# Nanobody Recognition of a DUF1465 Family Protein

The target, a DUF1465 family protein from Polymorphobacter: MLKNMEPAETLYAEAMTLAAAARAYFDPGGDGDAARARLRPASRLAVATESLRVTSRLLEIVSALIVRKAGGTPPERPRDFAPVPERMGGPGRVIVAAVRDLYMRTFAE

The starting nanobody, numbered sequentially along its chain: QVQLVESGGALVQPGGSLRLSCAASGFTSPIFSVRWYRQAPGKEREWVAGMLVLTGTKSYEDSVKGRFTISRDDARNTVYLQMNSLKPEDTAVYYCNVRSEENYWGQGTQVTVSS

Modelled complex:
């Protein structure tokens, strides 16, 4: 029974929307500044680290979708999610979770 | 607390139309996307349509393009799937999915297209 997956162009549009949302929230001067400013340094570092992972995962997603669109087979499916930082603000948590969900849907068998 | 309730499923003849509704309540985090899936007997659940809330971008599975339209009423916090020119192969249980911090699923509404 063949898996019925979203088309690559649909996943790509979602990736681009998430990239824009992540920049708007996590970049300096972005919507996440107030939430980040209330954090202790250790928590602030954890949030920054996770925001960099969001960028990395979106790049992996886009790379895999480009390969699929060209008729190729994407590289191996990496799976390695740490817990979402507990003190990350609500909108940031949604962005992280949505990127992880897109990652899983992109690399699903 | 969070609830998604689908409605609008019915028995219709080929060529008919239906509008499915998915009423969302109890969300405390932003909603990123809404999607419709369907599952026919003996088959895996398949994606049908989606909408990214932030941009309003809509997308559709090839077999439903031009026949189905996803939409959202922010005031009522309800997602719709307008289904026109229905075919027997559209027969399935239709599920609403909402992506926020988690993926939330409704219990489904049955659509049957038969003469």
């Amino acid at each position: 029974m063949l898996k019925n997956m979203e088309p690559a162009e649909t996943l790509y549009a979602e990736a681009m929307t998430l990239a824009a949302a992540a920049r708007a929230y996590f970049d300096p001067g972005g919507d996440g500044d107030a939430a980040r400013a209330r954090l202790r340094p250790a928590s602030r570092l954890a949030v920054a680290t996770e925001s960099l992972r969001v960028t990395s995962r979106l790049l992996e997603i886009v790379s895999a979708l480009i390969v699929r669109k060209a008729g190729g087979t994407p590289p191996e499916r990496p799976r390695d999610f740490a817990p979402v930082p507990e003190r990350m603000g609500g909108p940031g948590r949604v962005i992280v979770a949505a990127v992880r969900d897109l990652y899983m849907r992109t690399f699903a068998e | 607390q969070v609830q998604l309730v689908e409605s609008g499923g019915a028995l219709v003849q080929p060529g008919g139309s239906l509008r499915l509704s998915c009423a969302a309540s109890g969300f405390t985090s932003p909603i990123f996307s809404v999607r419709w899936y369907r599952q026919a007997p003996g088959k895996e659940r398949e994606w049908v349509a989606g909408m990214l809330v932030l941009t309003g971008t809509k997308s559709y599975e090839d077999s439903v393009k031009g026949r189905f339209t996803i939409s959202r009423d922010d005031a009522r916090n309800t997602v719709y799937l307008q289904m026109n020119s229905l075919k027997p192969e559209d027969t399935a249980v239709y599920y609403c999915n909402v992506r926020s911090e988690e993926n939330y699923w409704g219990q489904g509404t049955q659509v049957t297209v038969s003469s």

All structures and effects described here are computer predictions, and none has been measured in a laboratory.

## 1. F32->K and N103->D

The binder's F32, in CDR1, rests against target E14, T17, L18 and A98, while its N103, in CDR3, hydrogen-bonds to target D101. Together, F32->K and N103->D are predicted to weaken binding greatly. No reliable complex emerges. Burying lysine's charge could be costly, as could placing aspartate beside an acid.

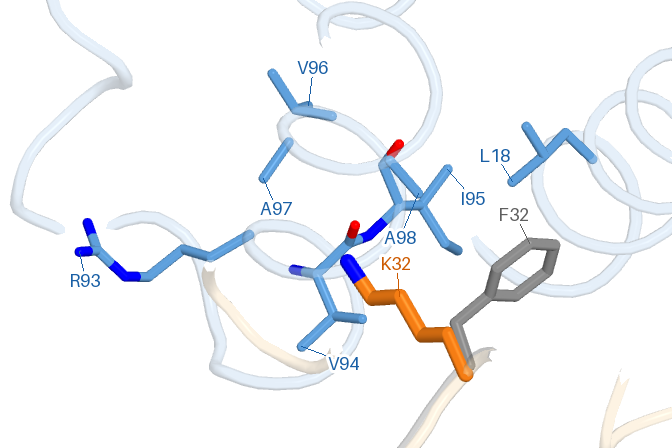
F32->K overlaid on the parent's pose near target L18, V94 and A98, with the old side chain gray, the new one orange and target residues blue. The close-ups each come from a single predicted structure, whose polar contacts are dashed; some don't hold up in repeat predictions, and the text doesn't count them.

## 2. S59->Y

In CDR2, S59 lies against target T10. With S59->Y, the nanobody is expected to be a much weaker binder. Its placement becomes uncertain, perhaps because the ring needs more room than this helix face allows.

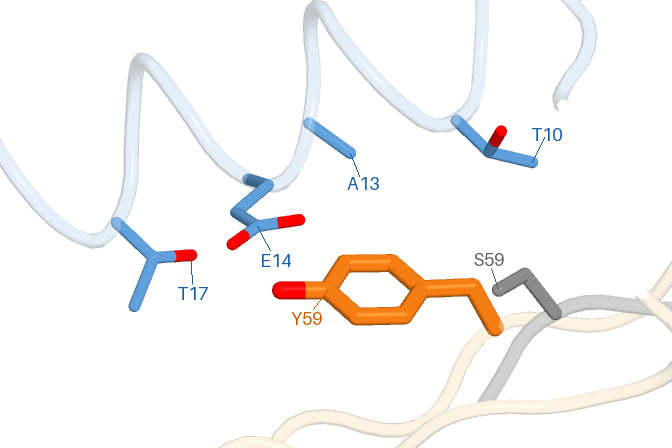
S59->Y beside target T10, A13, E14 and T17.

## 3. S100->R and E101->D

The binder's S100 grazes target V94 and A97, and its E101 forms a salt bridge with target R93. The pair S100->R and E101->D is computed to be highly unfavorable, yielding no dependable structure. Arginine may crowd the site, or the shorter acid may fall short of R93.

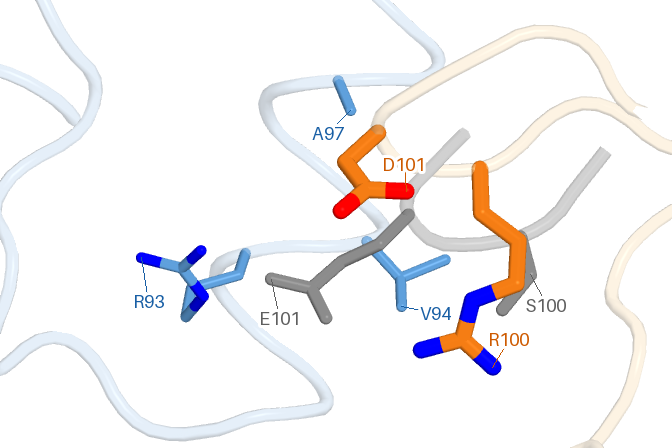
S100->R and E101->D overlaid on the parent's pose near target R93, V94 and A97.

## 4. L54->S

The CDR2 residue L54 leans on target T17. L54->S is predicted to boost binding and enters the parent sequence. Serine only brushes T17, so added contact does not explain the gain. A small polar residue may simply suit this loop position better.

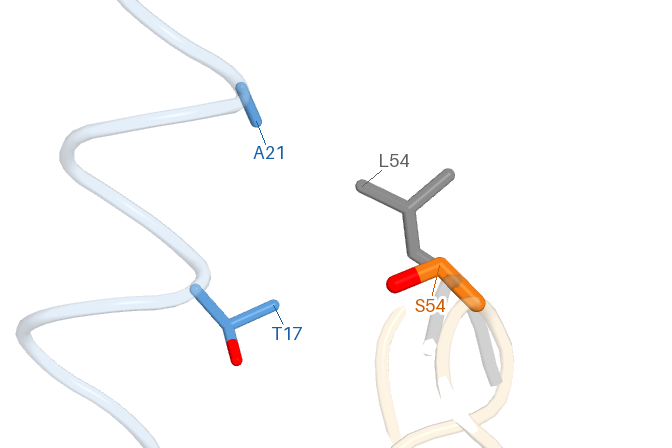
L54->S near target T17 and A21.

## 5. E101->M

The binder's E101 still pairs with target R93. On its own, E101->M is predicted to diminish binding sharply. The model cannot settle on a bound arrangement. Methionine offers length without charge, which suggests that the acid matters here.

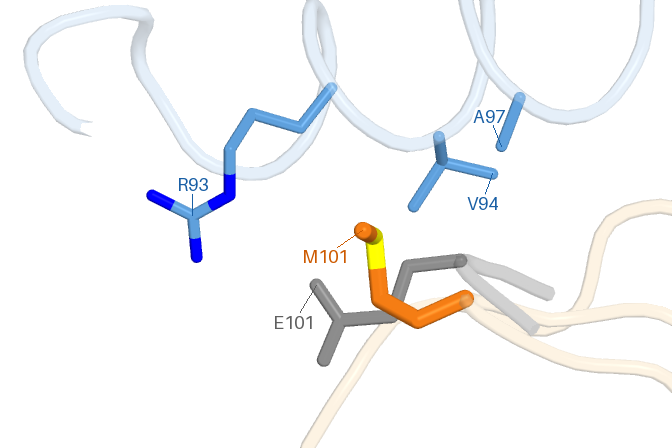
E101->M near target R93, V94 and A97.

## 6. F32->M

The ring of F32 sits among target E14, T17, L18 and A98. F32->M is computed to be strongly unfavorable and leaves the docking unresolved. Hydrophobicity alone seems insufficient, as a flexible chain may not fill the space the way a flat ring does.

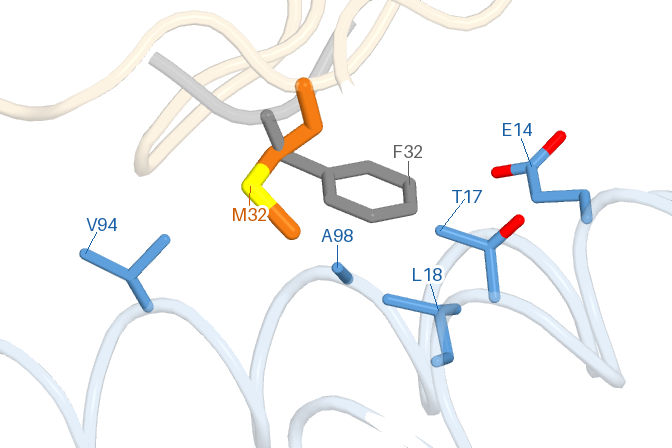
F32->M among target E14, T17, L18, V94 and A98.

## 7. S54->R and S59->M

The binder's S54 skims target T17, and its S59 meets target T10. Combining S54->R with S59->M is predicted to weaken binding severely. No trustworthy complex results. Both mutations add bulk along the same target helix, and either might obstruct the approach.

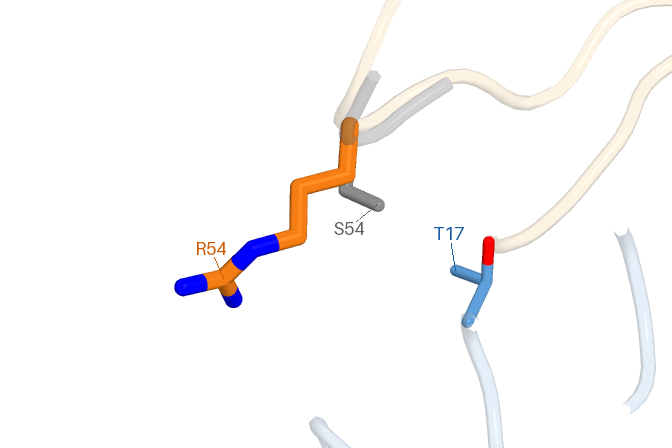
S54->R overlaid on the parent's pose beside target T17.

## 8. E101->L and N103->Y

In CDR3, E101 bridges to target R93 and N103 hydrogen-bonds to target D101. A variant with E101->L and N103->Y is expected to be a far weaker binder, and its position on the target is unclear. Losing the acid could suffice, as in step 5, so tyrosine cannot be judged separately.

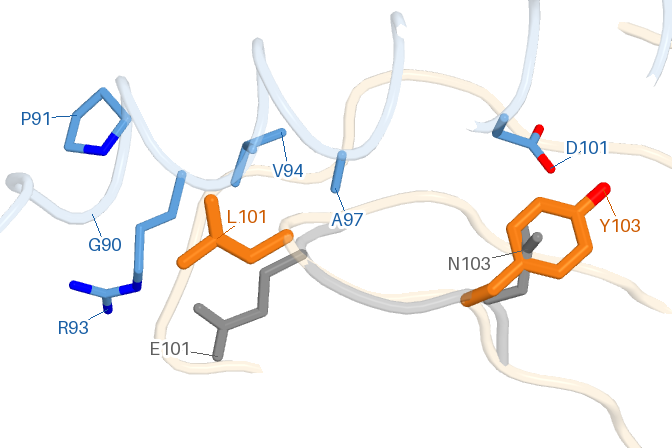
E101->L and N103->Y overlaid on the parent's pose near target R93, V94, A97 and D101.

## 9. R99->K and E101->M

The binder's R99 lies along target A97 and A98 and forms a salt bridge with target D101, while its E101 pairs with target R93. R99->K with E101->M is predicted to diminish binding greatly.

Lysine touches target A97 and D101, methionine touches R93 and V94, and the binder's P30 shifts from target P91 to V94. Neither new residue makes a salt bridge, and simple contact apparently does not compensate.

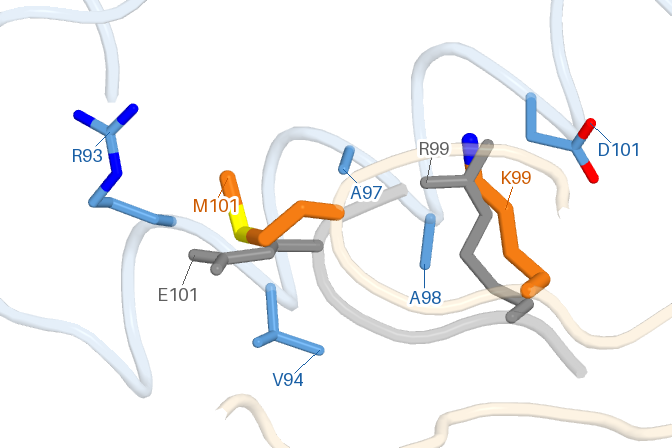
R99->K and E101->M facing target R93, V94, A97, A98 and D101.

## 10. T55->N and R99->V

T55, in CDR2, has only a glancing contact with target T17, while the binder's R99 retains its salt bridge to target D101. Together, T55->N and R99->V are predicted to strengthen binding, and both join the parent sequence.

Asparagine hydrogen-bonds to target T17, and valine nestles against target A98. The binder's R35 gains contact with target R105, while its P30 leaves target P91. The salt bridge from position 99 thus appears dispensable. The new hydrogen bond or a compact nonpolar fit against alanine could supply the gain.

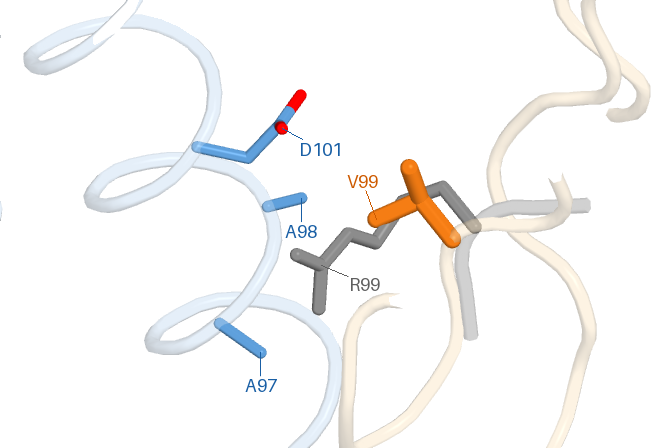
R99->V facing target A97, A98 and D101.

## 11. S100->F

The binder's S100 lies at the edge of target V94 and A97. For S100->F, the computed effect is very unfavorable. The ring reaches V94, but the binder's L52 loses contact with target T17. Bulk in CDR3 may disturb the seating of CDR2.

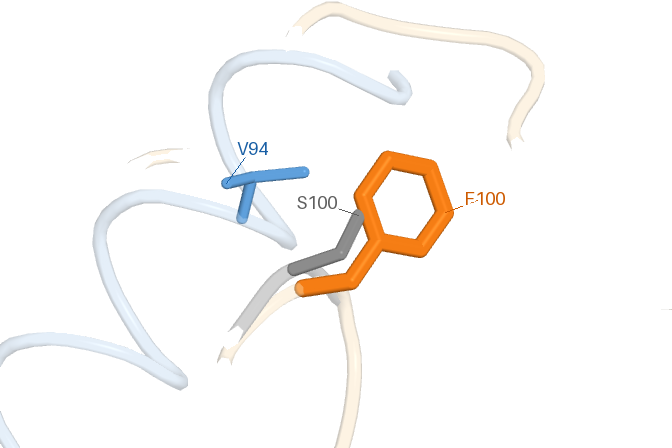
S100->F beside target V94.

## 12. F32->D and E102->D

F32 contacts target E14, T17, L18 and A98, whereas the binder's E102 only grazes target A97. F32->D with E102->D is predicted to weaken binding drastically, with no credible docking. Replacing the ring with an acid near target E14 is the likelier cause, though neither mutation is tested alone.

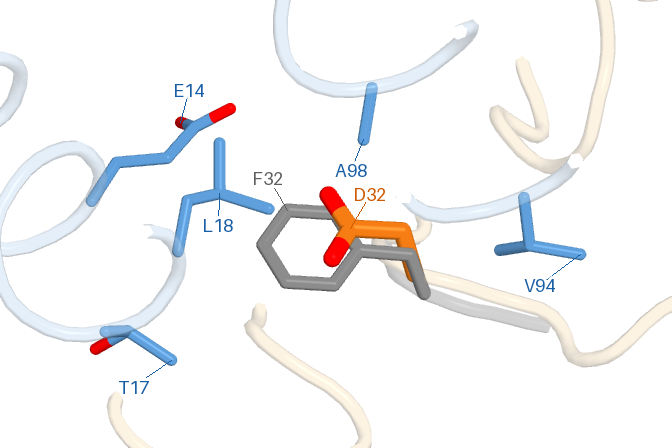
F32->D overlaid on the parent's pose near target E14, T17, L18, V94 and A98.

## 13. S100->L

Again, the binder's S100 makes only light contact with target V94 and A97. The S100->L variant is expected to be a much weaker binder. Leucine adds no real packing, and the binder's L52 parts from target T17, as in step 11. Position 100 probably needs to stay small.

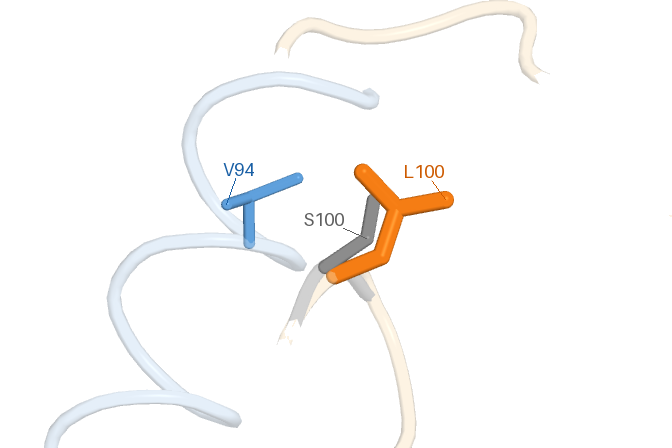
S100->L beside target V94.

## 14. L52->K and V99->H

The binder's L52 covers target E14 and T17, and its V99 sits against target A98. Jointly, L52->K and V99->H are computed to be highly unfavorable. The bound arrangement is left in doubt. Either mutation may spoil a close nonpolar fit, despite the nearby target acids that lysine could pair with.

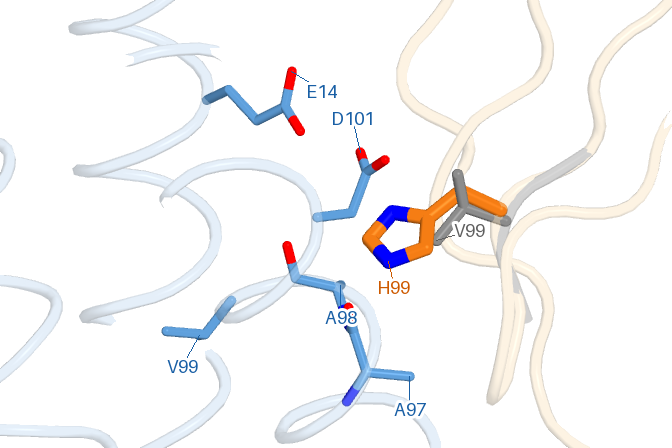
The binder's V99->H overlaid on the parent's pose near target E14, A97, A98 and D101.

## 15. S29->Y and N103->S

S29, in CDR1, just reaches target V94, and the binder's N103 hydrogen-bonds to target D101. S29->Y with N103->S is predicted to boost binding, and both pass into the parent sequence.

Tyrosine lies against target G90 and R93, while serine preserves the hydrogen bond. The binder's R35 gains salt bridges to target E6 and E14 and eases away from R105. Glycine plausibly leaves room for a ring on the helix surface, but the credit cannot be assigned to either mutation.

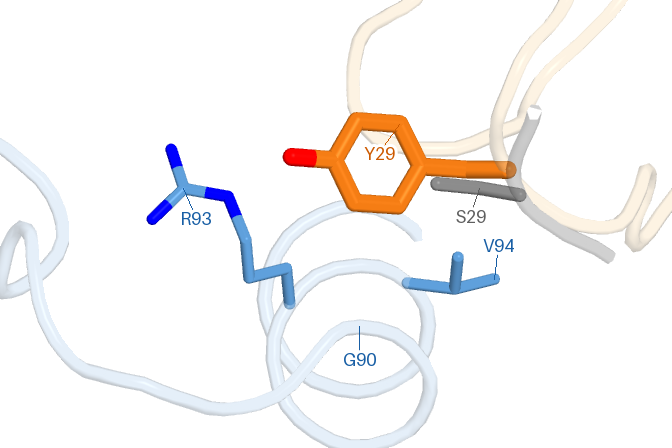
S29->Y beside target G90, R93 and V94.

## 16. F32->V

The binder's F32 still spans target E14, T17, L18 and A98. F32->V is predicted to diminish binding substantially. Valine retains only A98, and although the binder's Y29 gains contact with target V94, its N55 loses the hydrogen bond to target T17. Valine seems too short to connect the two helical surfaces.

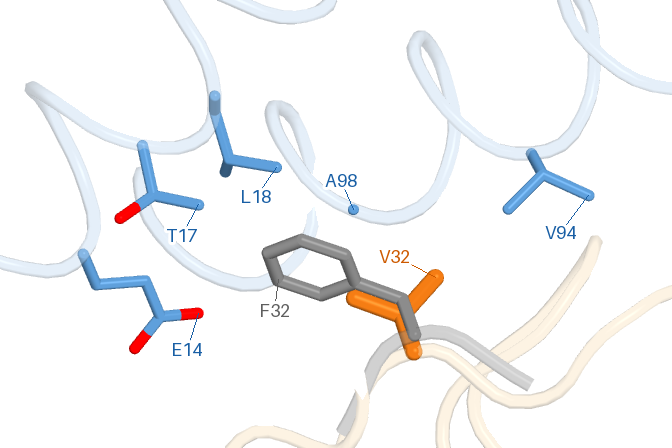
F32->V among target E14, T17, L18, V94 and A98.

## What the target favors

The best design comes from step 15 and carries S29->Y, L54->S, T55->N, R99->V and N103->S. It is expected to be a far stronger binder than the starting nanobody, and its interface is modelled with confidence.

Final sequence: QVQLVESGGALVQPGGSLRLSCAASGFTYPIFSVRWYRQAPGKEREWVAGMLVSNGTKSYEDSVKGRFTISRDDARNTVYLQMNSLKPEDTAVYYCNVVSEESYWGQGTQVTVSS

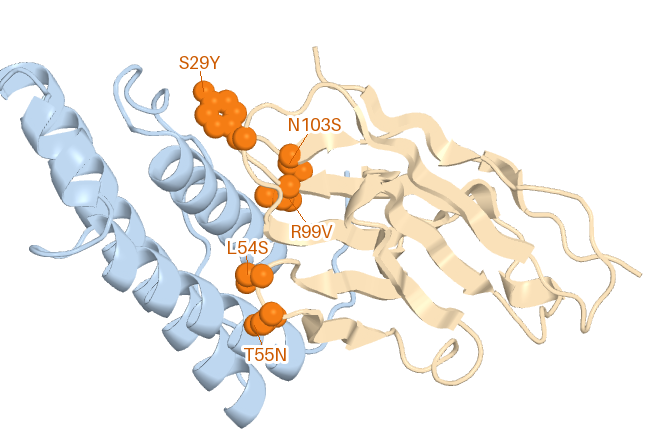
The final complex, with the target pale blue, the binder pale orange and side chains that differ from the start as orange spheres.

The predictions favor a core of closely fitted nonpolar residues. The binder's F32 spans target E14, T17, L18 and A98, flanked by L52 on target E14 and T17 and by V99 on target A98 and D101. Farther out, the binder's Y29 covers target G90 and R93, and its W47 rests on target E6 and P7.

Around this core, the models favor well-placed polar groups: N55 for target T17, S103 for target D101, and the positive R35 for target E6, E14 and D101. Glutamate is also preferred at binder position 101, although its earlier salt bridge to target R93 is not evident in the final model. Several of these preferences rest on paired mutations, and W47 and R35 are never varied.

The predictions argue for keeping serine at binder positions 54, 59 and 100. They argue against adding bulk at 59 or 100, removing the acid at 101, or replacing the ring at 32, even with another hydrophobic side chain.